# Mutations at the interface between a nanobody and a secreted protein

The target is a secreted protein, possibly represented here by a single domain: MKNWLLAVGLLAIGGQALAAAKPCEELKSEIDAKLKAKGVSGYSLEVVDKGAAGSAKVVGTCDGGRKEIVYSRK

The starting binder is a nanobody (VHH) of 119 residues: QVQLQESGGGLVQAGGSLRLSCAASGIILLLYYLAWYRQTPGKQRERIAIIKDDDKTKYVDSVKGRFTISRDDAKNTMYLQMNSLIPEDTAVYYCNLHNPYQPDAGEFWGRGTQVTVSS

Backbone model:
């Protein structure tokens, strides 16, 4: 019961924890939709391991904080 | 390298107006929630206005109707229009950026700009 609740309920501790738990492909689609709605083109979004962005701009965190979404210009 | 530069502060008489700007580089501003905070000596920084990535805004009661936050994502800049200023508005004003998709690492602060309202 206690471990079950930590696995389920505590993934939603604050919006930050819930946002970081989102699957990367869902977050990537959401960010892509925002960029397109604002009229931005000529970019790519990639899922990388946390800390592997190099010089690319990190625009999201996903998969429980293990992965990042990076933005670059085509 | 994220950089924020506030401008537009200064000394103004009560009843006057100022427009603060916060120019950002190194980020994609349109993905961010943008806010203005202010702080007087010995007190905690107070968020006075916020504009979300969908352009919805909120204000604290003490500035509602007098201050207007706005964003120009094409120029990577946000603004605070401050009208009908009163001496109680005297503070250091800070721009703040928060990426809702990057909760622990996507927050940035400006260095602050002084606003002084004389009676």
């Amino acid at each position: 019961m206690k471990n079950w609740l930590l696995a389920v309920g505590l993934l939603a501790i604050g919006g930050q924890a819930l946002a970081a738990a989102k699957p990367c492909e869902e977050l990537k689609s959401e960010i892509d939709a925002k960029l397109k709605a604002k009229g931005v083109s000529g970019y790519s979004l990639e899922v990388v391991d946390k800390g592997a962005a190099g010089s690319a701009k990190v625009v999201g965190t996903c998969d429980g904080g293990r992965k990042e979404i990076v933005y670059s210009r085509k | 390298q994220v950089q924020l530069q506030e401008s537009g502060g200064g000394l103004v008489q009560a009843g006057g107006s100022l427009r603060l700007s916060c120019a950002a580089s190194g980020i994609i501003l349109l993905l961010y929630y943008l806010a203005w905070y202010r702080q007087t000596p010995g007190k905690q920084r107070e968020r006075i206005a916020i504009i979300k990535d969908d352009d919805k805004t909120k204000y604290v009661d003490s500035v509602k109707g007098r201050f207007t936050i706005s964003r120009d994502d094409a120029k990577n800049t946000m603004y605070l229009q401050m009208n009908s200023l009163i001496p109680e508005d005297t503070a250091v004003y800070y721009c703040n950026l928060h990426n809702p998709y990057q909760p622990d690492a996507g927050e940035f602060w400006g260095r602050g700009t002084q606003v002084t309202v004389s009676s």

The site spans a helical face of the target, running from L27 to K38, and neighboring strands that carry K57 to T61 and Y71. It combines hydrophobic side chains, positively charged lysines and accessible strand backbone. The nanobody approaches with its three variable loops, CDR1, CDR2 and CDR3, while its framework residues R71 and D73 lie near target K38. Residues are numbered sequentially along each chain, without an antibody numbering scheme.

All structures and binding outcomes are in silico predictions from a model of the interface, and none is measured. Each step mutates the best design so far, called the parent, and is compared with it.

## 1. A to G at position 105

Binder A105, in CDR3, has no lasting contact with the target. With glycine there, the modelled interface is essentially unchanged, and the parent stays. G105 is equally uninvolved, although binder Q102 loses its contact with target V58. The missing methyl group probably contributes little.

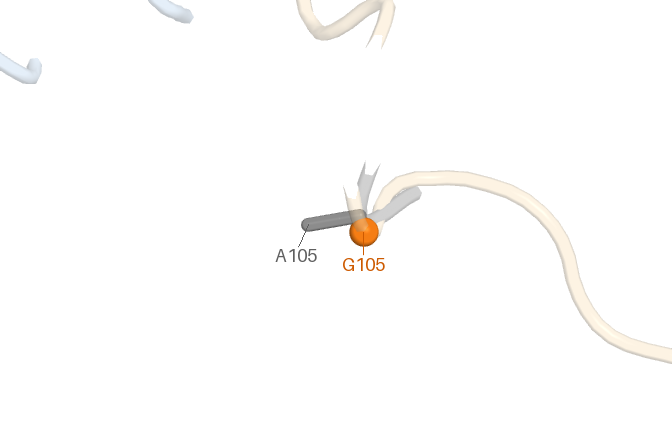
A to G at position 105, with no target residue near enough to draw; in the close-ups, old side chains are gray, new ones orange and target residues blue. Each close-up shows one of several predicted models, with close polar atoms joined by dashes; some don't hold up in repeat predictions, and the text doesn't count them.

## 2. Q to E at position 102

In CDR3, binder Q102 lies against target V58 and G60. The glutamate variant is expected to be a weaker binder and is dropped. E102 keeps these contacts and adds target V59, so lost contact is not the explanation. The two side chains have nearly the same shape, which suggests that the cost lies in placing a negative charge against an uncharged stretch of strand.

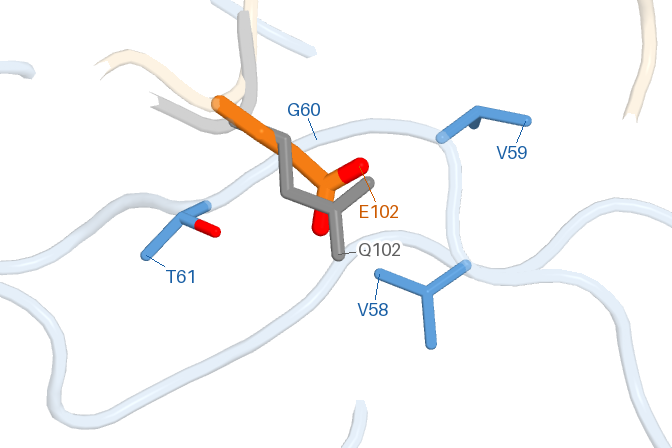
Q to E at position 102, shown with target V58, V59, G60 and T61.

## 3. L to V at position 31 and D to M at position 53

Binder L31, in CDR1, nestles among target I31, K34, L35 and V59. Binder D53, in CDR2, rests against target K34 and forms a salt bridge with it. Together, the mutations are computed to be unfavorable, and the parent is retained.

The shorter V31 reaches only V59. M53 still touches K34 and makes a backbone hydrogen bond to target K38, but cannot form the salt bridge. Binder L30 also loses contact with K38, and binder Q102 with target V58. Poorer hydrophobic filling and the lost charge pair are both plausible causes, and this step cannot separate them.

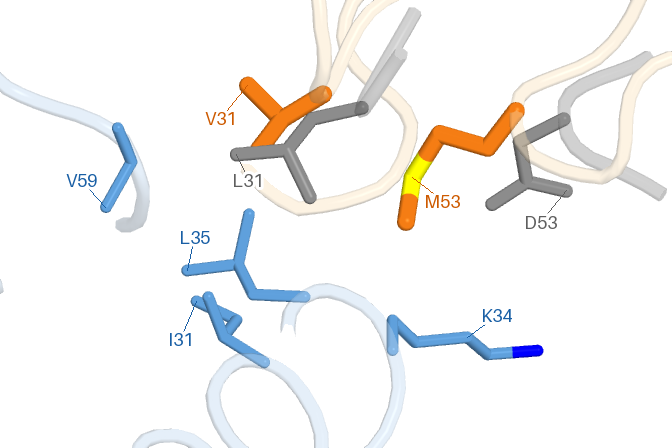
L to V at position 31 and D to M at position 53, shown with target I31, K34, L35 and V59.

## 4. D to S at position 55

Binder D55, in CDR2, only grazes target K38. Serine makes no appreciable difference to predicted binding, so the parent stands. S55 has no persistent target contact, and the aspartate appears too loosely engaged in this parent to be missed.

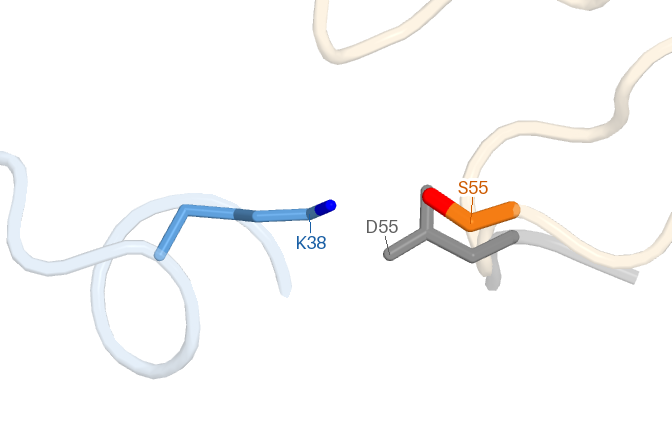
D to S at position 55, shown with target K38.

## 5. Y to S at position 101

The side chain of binder Y101, in CDR3, sits against target L27 and I31, while its backbone hydrogen-bonds to the backbone of target T61. With serine, the modelled interface deteriorates sharply, and the mutation is discarded. The variant cannot be placed on the target with confidence, so no new contacts can be assigned. Serine could in principle make the same backbone bond, which points to the loss of the large ring and its hydrophobic contacts as the likely cause.

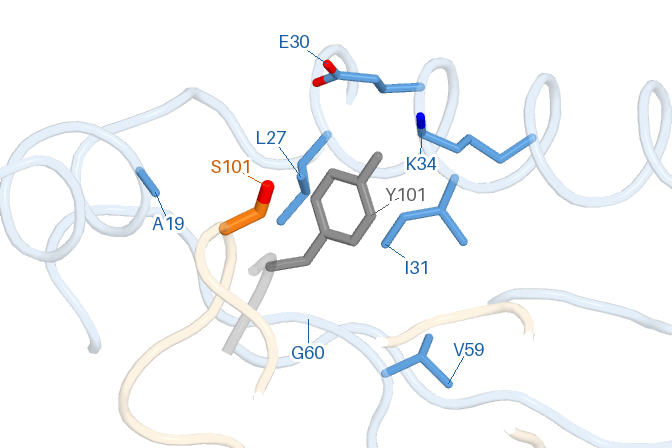
Y to S at position 101, with the variant overlaid on the parent's pose near target L27, E30, I31, K34, V59 and G60.

## 6. I to H at position 27

Binder I27, in CDR1, makes only glancing contact with target K57. Histidine here is computed to be unfavorable and is not kept. H27 brushes K57 just as lightly, so the contacts do not explain the result. An effect on the shape of the loop is one possibility.

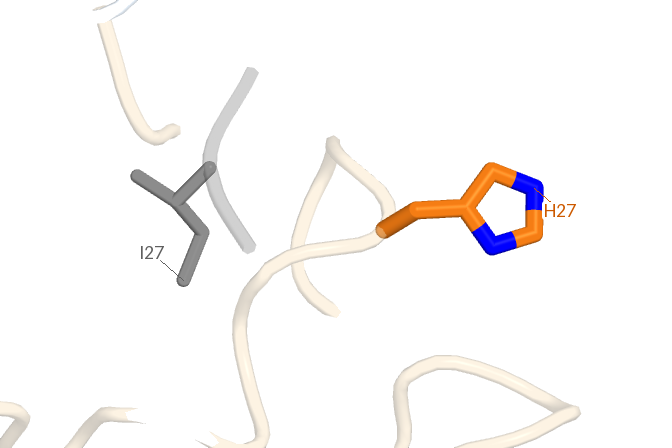
I to H at position 27, with the parent overlaid on the variant's pose and no target residue near enough to draw.

## 7. L to P at position 30

Binder L30, in CDR1, leans on target L35 and K38. The modelled interface improves with proline, and this variant becomes the parent. P30 keeps K38 and trades L35 for target V40, in the loop beyond the helix. Its compact ring may fit the end of the helix better, and its restricted backbone may help hold CDR1 in a suitable shape.

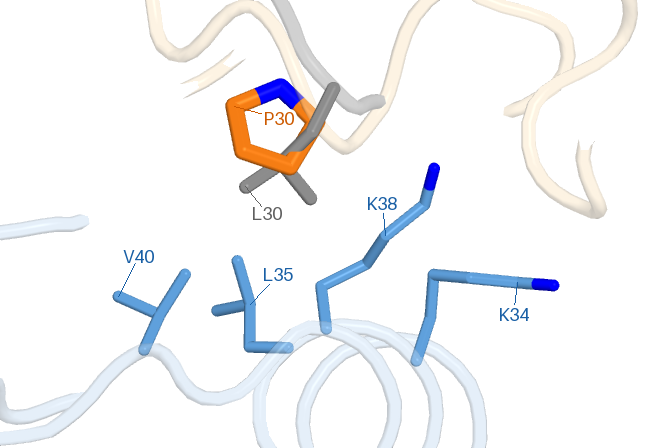
L to P at position 30, shown with target K34, L35, K38 and V40.

## 8. D to W at position 53 and N to Y at position 99

In this parent, binder D53 has its contact and salt bridge with target K34, along with a backbone hydrogen bond to target K38. Binder N99, in CDR3, hydrogen-bonds to the backbone of target V59. The double mutant is expected to be a much weaker binder and is set aside.

W53 lies against both lysines and keeps the backbone bond, but the salt bridge is gone. Y99 keeps the bond to V59 and also presses against that residue. Elsewhere, binder Y101 gains contact with target E30 and hydrogen bonds to E30 and K34, while binder L31 loses target I31 and V59, and binder Q102 loses V59. The added bulk may pull L31 out of its hydrophobic seat, though neither mutation can be blamed individually.

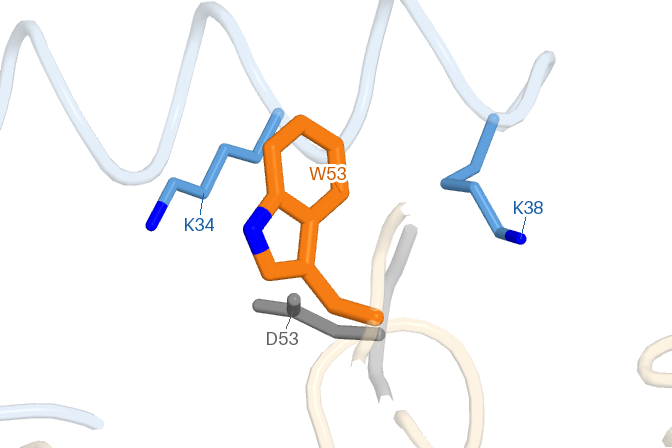
D to W at position 53, one of this step's two mutations, shown with target K34 and K38.

## 9. Y to K at position 101

Binder Y101 covers target L27 and I31 and pairs with target T61 through the backbone. Lysine is computed to be strongly unfavorable, and the parent keeps its tyrosine. As with serine, no reliable bound arrangement emerges. Length alone evidently does not replace the ring, and a positive charge is probably ill suited to a hydrophobic patch close to target K34.

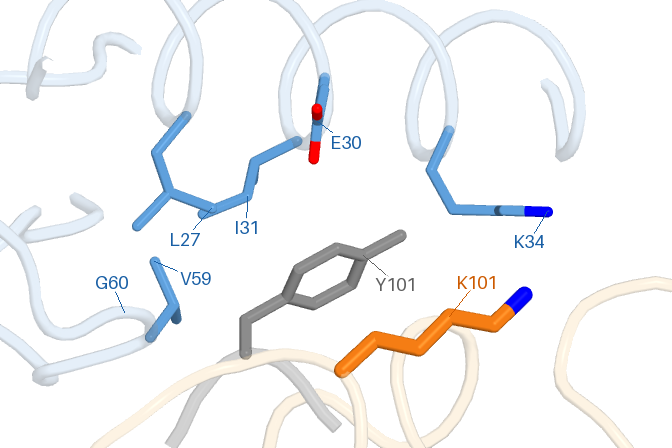
Y to K at position 101, with the variant overlaid on the parent's pose near target L27, E30, I31, K34, V59 and G60.

## 10. I to V at position 28 and D to G at position 104

Binder I28, in CDR1, touches target K57 and Y71, whereas binder D104, in CDR3, has no stable target contact. The resulting design is expected to be a stronger binder, and both mutations are carried forward.

V28 retains K57 and Y71 and adds target V59, while G104 remains out of contact. The smaller valine may settle more closely onto the strands, and glycine may relax CDR3 or remove an unhelpful charge. The gain cannot be assigned to either alone.

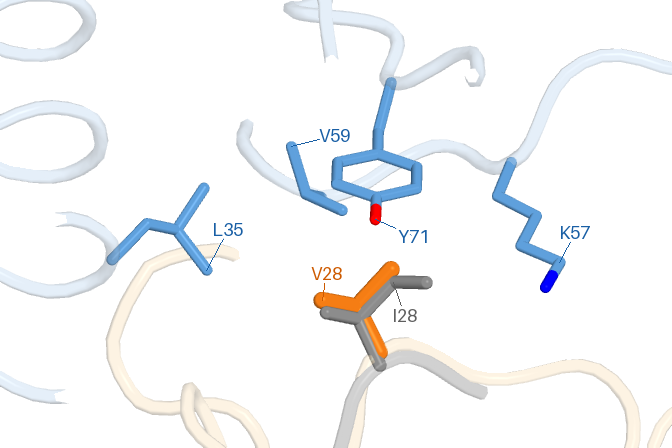
I to V at position 28, one of this step's two mutations, shown with target L35, K57, V59 and Y71.

## 11. D to N at position 53

Binder D53 lies against target K34, forms a salt bridge with it and has a backbone hydrogen bond to target K38. Asparagine is computed to be favorable and enters the parent. N53 replaces the salt bridge with a hydrogen bond to K34 and preserves the other contacts. A negative charge is therefore not required here. A neutral amide of similar size may engage the lysine while costing less to strip of water.

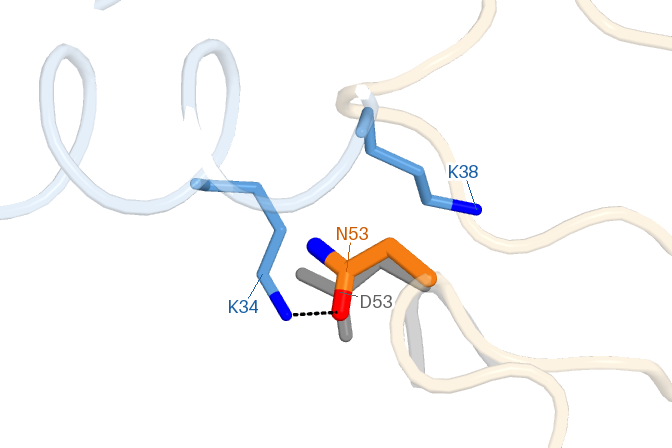
D to N at position 53, shown with target K34 and K38.

## 12. Y to M at position 101

Binder Y101 still rests on target L27 and I31, with its backbone bonded to target T61. With methionine, the modelled interface deteriorates, though less than with serine or lysine, and the parent is unchanged. M101 preserves these interactions and also reaches target K34. Taken together, the substitutions suggest that a sizeable hydrophobic side chain maintains the pose, and that a broad, rigid ring serves better than a flexible chain.

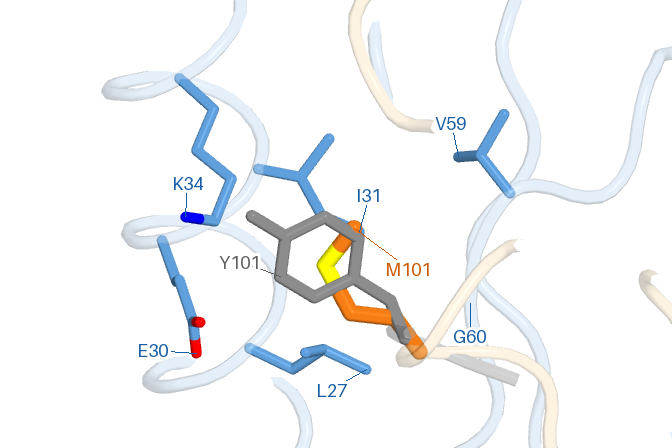
Y to M at position 101, shown with target L27, E30, I31, K34, V59 and G60.

## 13. P to I at position 103

Binder P103, in CDR3, contacts target A19 in a loop. Isoleucine is computed to be neutral and is not adopted. I103 instead lies against target T61 and makes a backbone hydrogen bond to it. The new interactions may simply offset the loss of the A19 contact and of proline's rigidity.

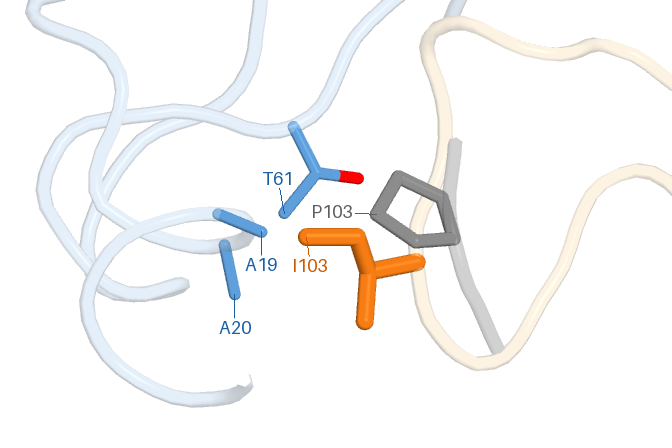
P to I at position 103, shown with target A19, A20 and T61.

## 14. P to D at position 103

The parent again offers binder P103 against target A19. The aspartate variant is expected to bind about as well, so proline remains. Like isoleucine, D103 touches target T61 and forms a backbone hydrogen bond with it. Similar results from hydrophobic and charged residues suggest that side-chain chemistry matters little here.

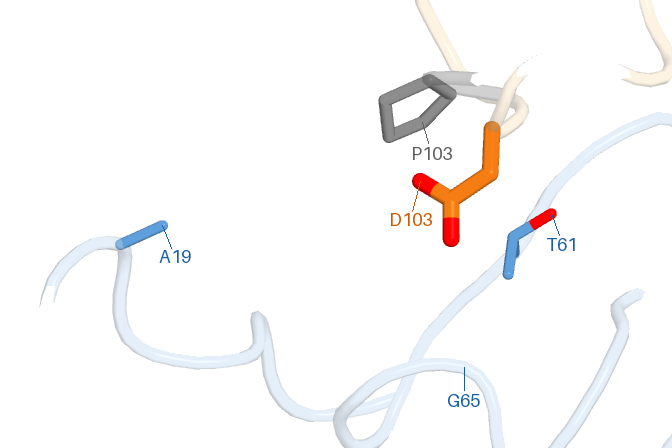
P to D at position 103, shown with target A19, T61 and G65.

## 15. I to V at position 27

Binder I27 sits at the edge of the site, just skimming target K57. The modelled interface holds steady with valine, and the parent is kept. V27 has the same marginal contact. Since histidine fares worse, the loop may prefer a branched hydrophobic residue for its own structure, although the target contacts offer no evidence on this.

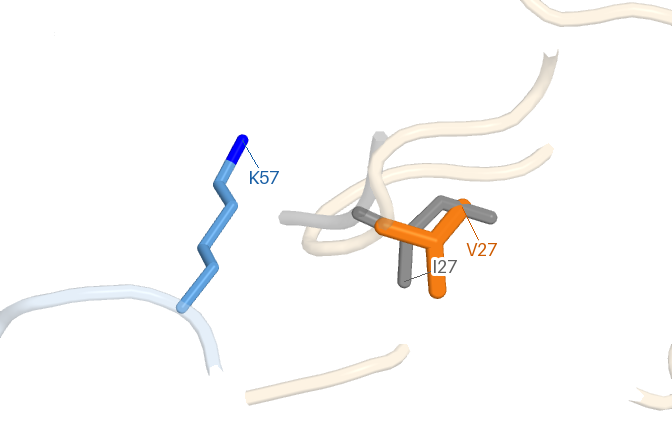
I to V at position 27, shown with target K57.

## 16. N to L at position 99

Binder N99 forms a hydrogen bond with the backbone of target V59. Leucine leaves predicted binding about level and is not carried forward. L99 exchanges the bond for nonpolar contact with V59. Meanwhile, binder Y101 gains target E30, and binder Q102 loses target V58 and V59. These changes appear to balance, so the hydrogen bond seems replaceable.

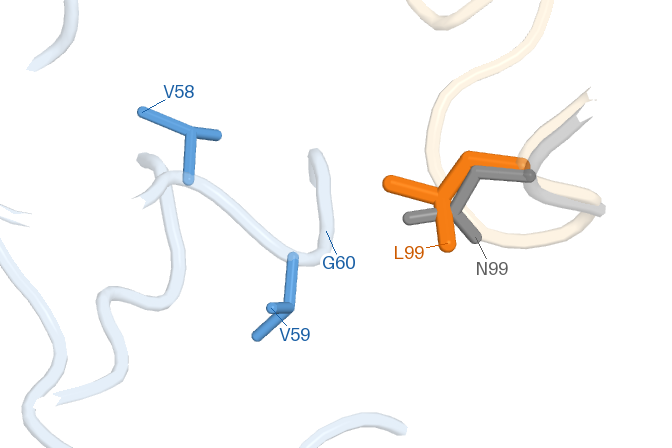
N to L at position 99, shown with target V58, V59 and G60.

## 17. Q to P at position 102

Binder Q102 runs along target V58, V59 and G60. Proline causes the modelled interface to deteriorate severely and is rejected. P102 loses the contacts with those residues and makes only faint ones with target L27 and T61. Proline lacks glutamine's reach and constrains the backbone, so it may both vacate the strand surface and disturb the neighboring binder Y101.

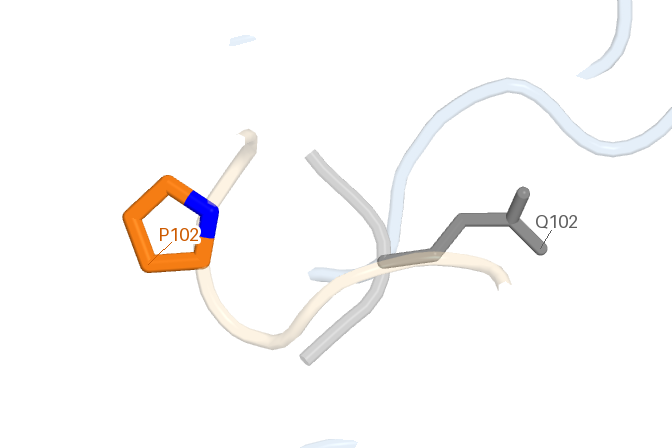
Q to P at position 102, with the parent overlaid on the variant's pose and no target residue near enough to draw.

## 18. N to F at position 53 and D to T at position 55

Binder N53 touches and hydrogen-bonds to target K34, and has a backbone bond to target K38. In this parent, binder D55 forms a salt bridge with K38. The pair of mutations is computed to be unfavorable, and the parent stands.

F53 keeps the K34 contact and the backbone bond but cannot hydrogen-bond through its side chain. T55 has no lasting target contact, and binder P30 loses target V40. Losing polar partners for both lysines is a likely cause, with the share of each mutation unresolved. The neutral result of step 4 may not apply, because D55 was only loosely engaged then.

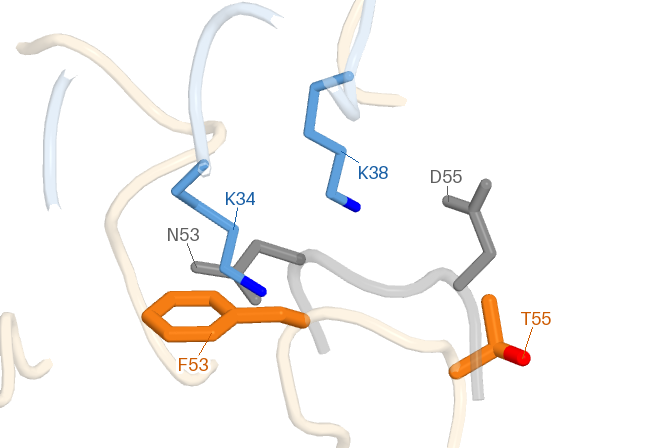
N to F at position 53 and D to T at position 55, shown with target K34 and K38.

## The final design

The best design overall is the one from step 11: QVQLQESGGGLVQAGGSLRLSCAASGIVLPLYYLAWYRQTPGKQRERIAIIKNDDKTKYVDSVKGRFTISRDDAKNTMYLQMNSLIPEDTAVYYCNLHNPYQPGAGEFWGRGTQVTVSS

It differs from the start by I to V at position 28, L to P at position 30, D to N at position 53 and D to G at position 104. Its interface is modelled with confidence, and it is expected to be a much stronger binder than the starting nanobody.

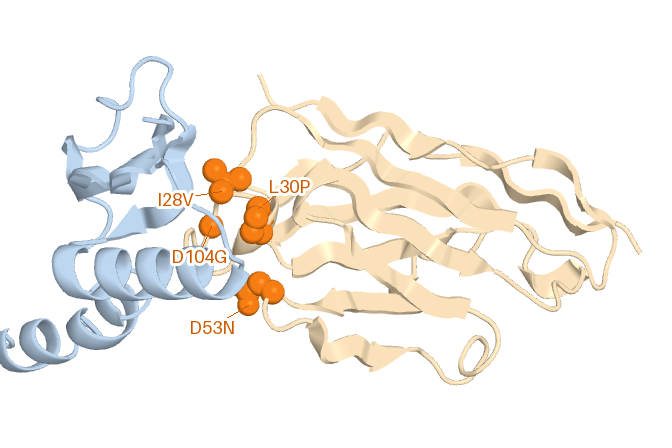
The whole final complex, with the target in pale blue, the binder in pale orange and the side chains that differ from the start as orange spheres.

## What the predictions favor against this target

In CDR3, the predictions favor a large hydrophobic side chain at binder position 101, covering target L27 and I31 while the backbone pairs with target T61. Tyrosine is the best of those tried, and serine and lysine leave no dependable pose. At binder position 102, neutral glutamine along target V58 to G60 is preferred over glutamate and especially over proline. Binder positions 99, 103 and 105 tolerate the single substitutions tested.

In CDR1, the favored arrangement has compact hydrophobic residues: binder P30 against target K38 and V40, and binder V28 against target K57, V59 and Y71, the valine having been tested only together with binder G104. Binder L31 spans the helix and strand at target I31, K34, L35 and V59. Both variants that strip contacts from position 31 fare worse, although each carries two mutations. Histidine is disfavored at binder position 27.

Toward the target's lysines, the predictions favor small polar partners. Asparagine at binder position 53 outperforms aspartate against target K34, while methionine, tryptophan and phenylalanine there appear only in double mutants predicted to bind more weakly. Binder D55 and D73 form salt bridges with target K38, though the framework D73 and the nearby like-charged binder R71 remain untested. Added contacts do not by themselves improve the modelled interface, which appears to depend on a close hydrophobic fit across helix and strand, bordered by polar groups that meet the lysines.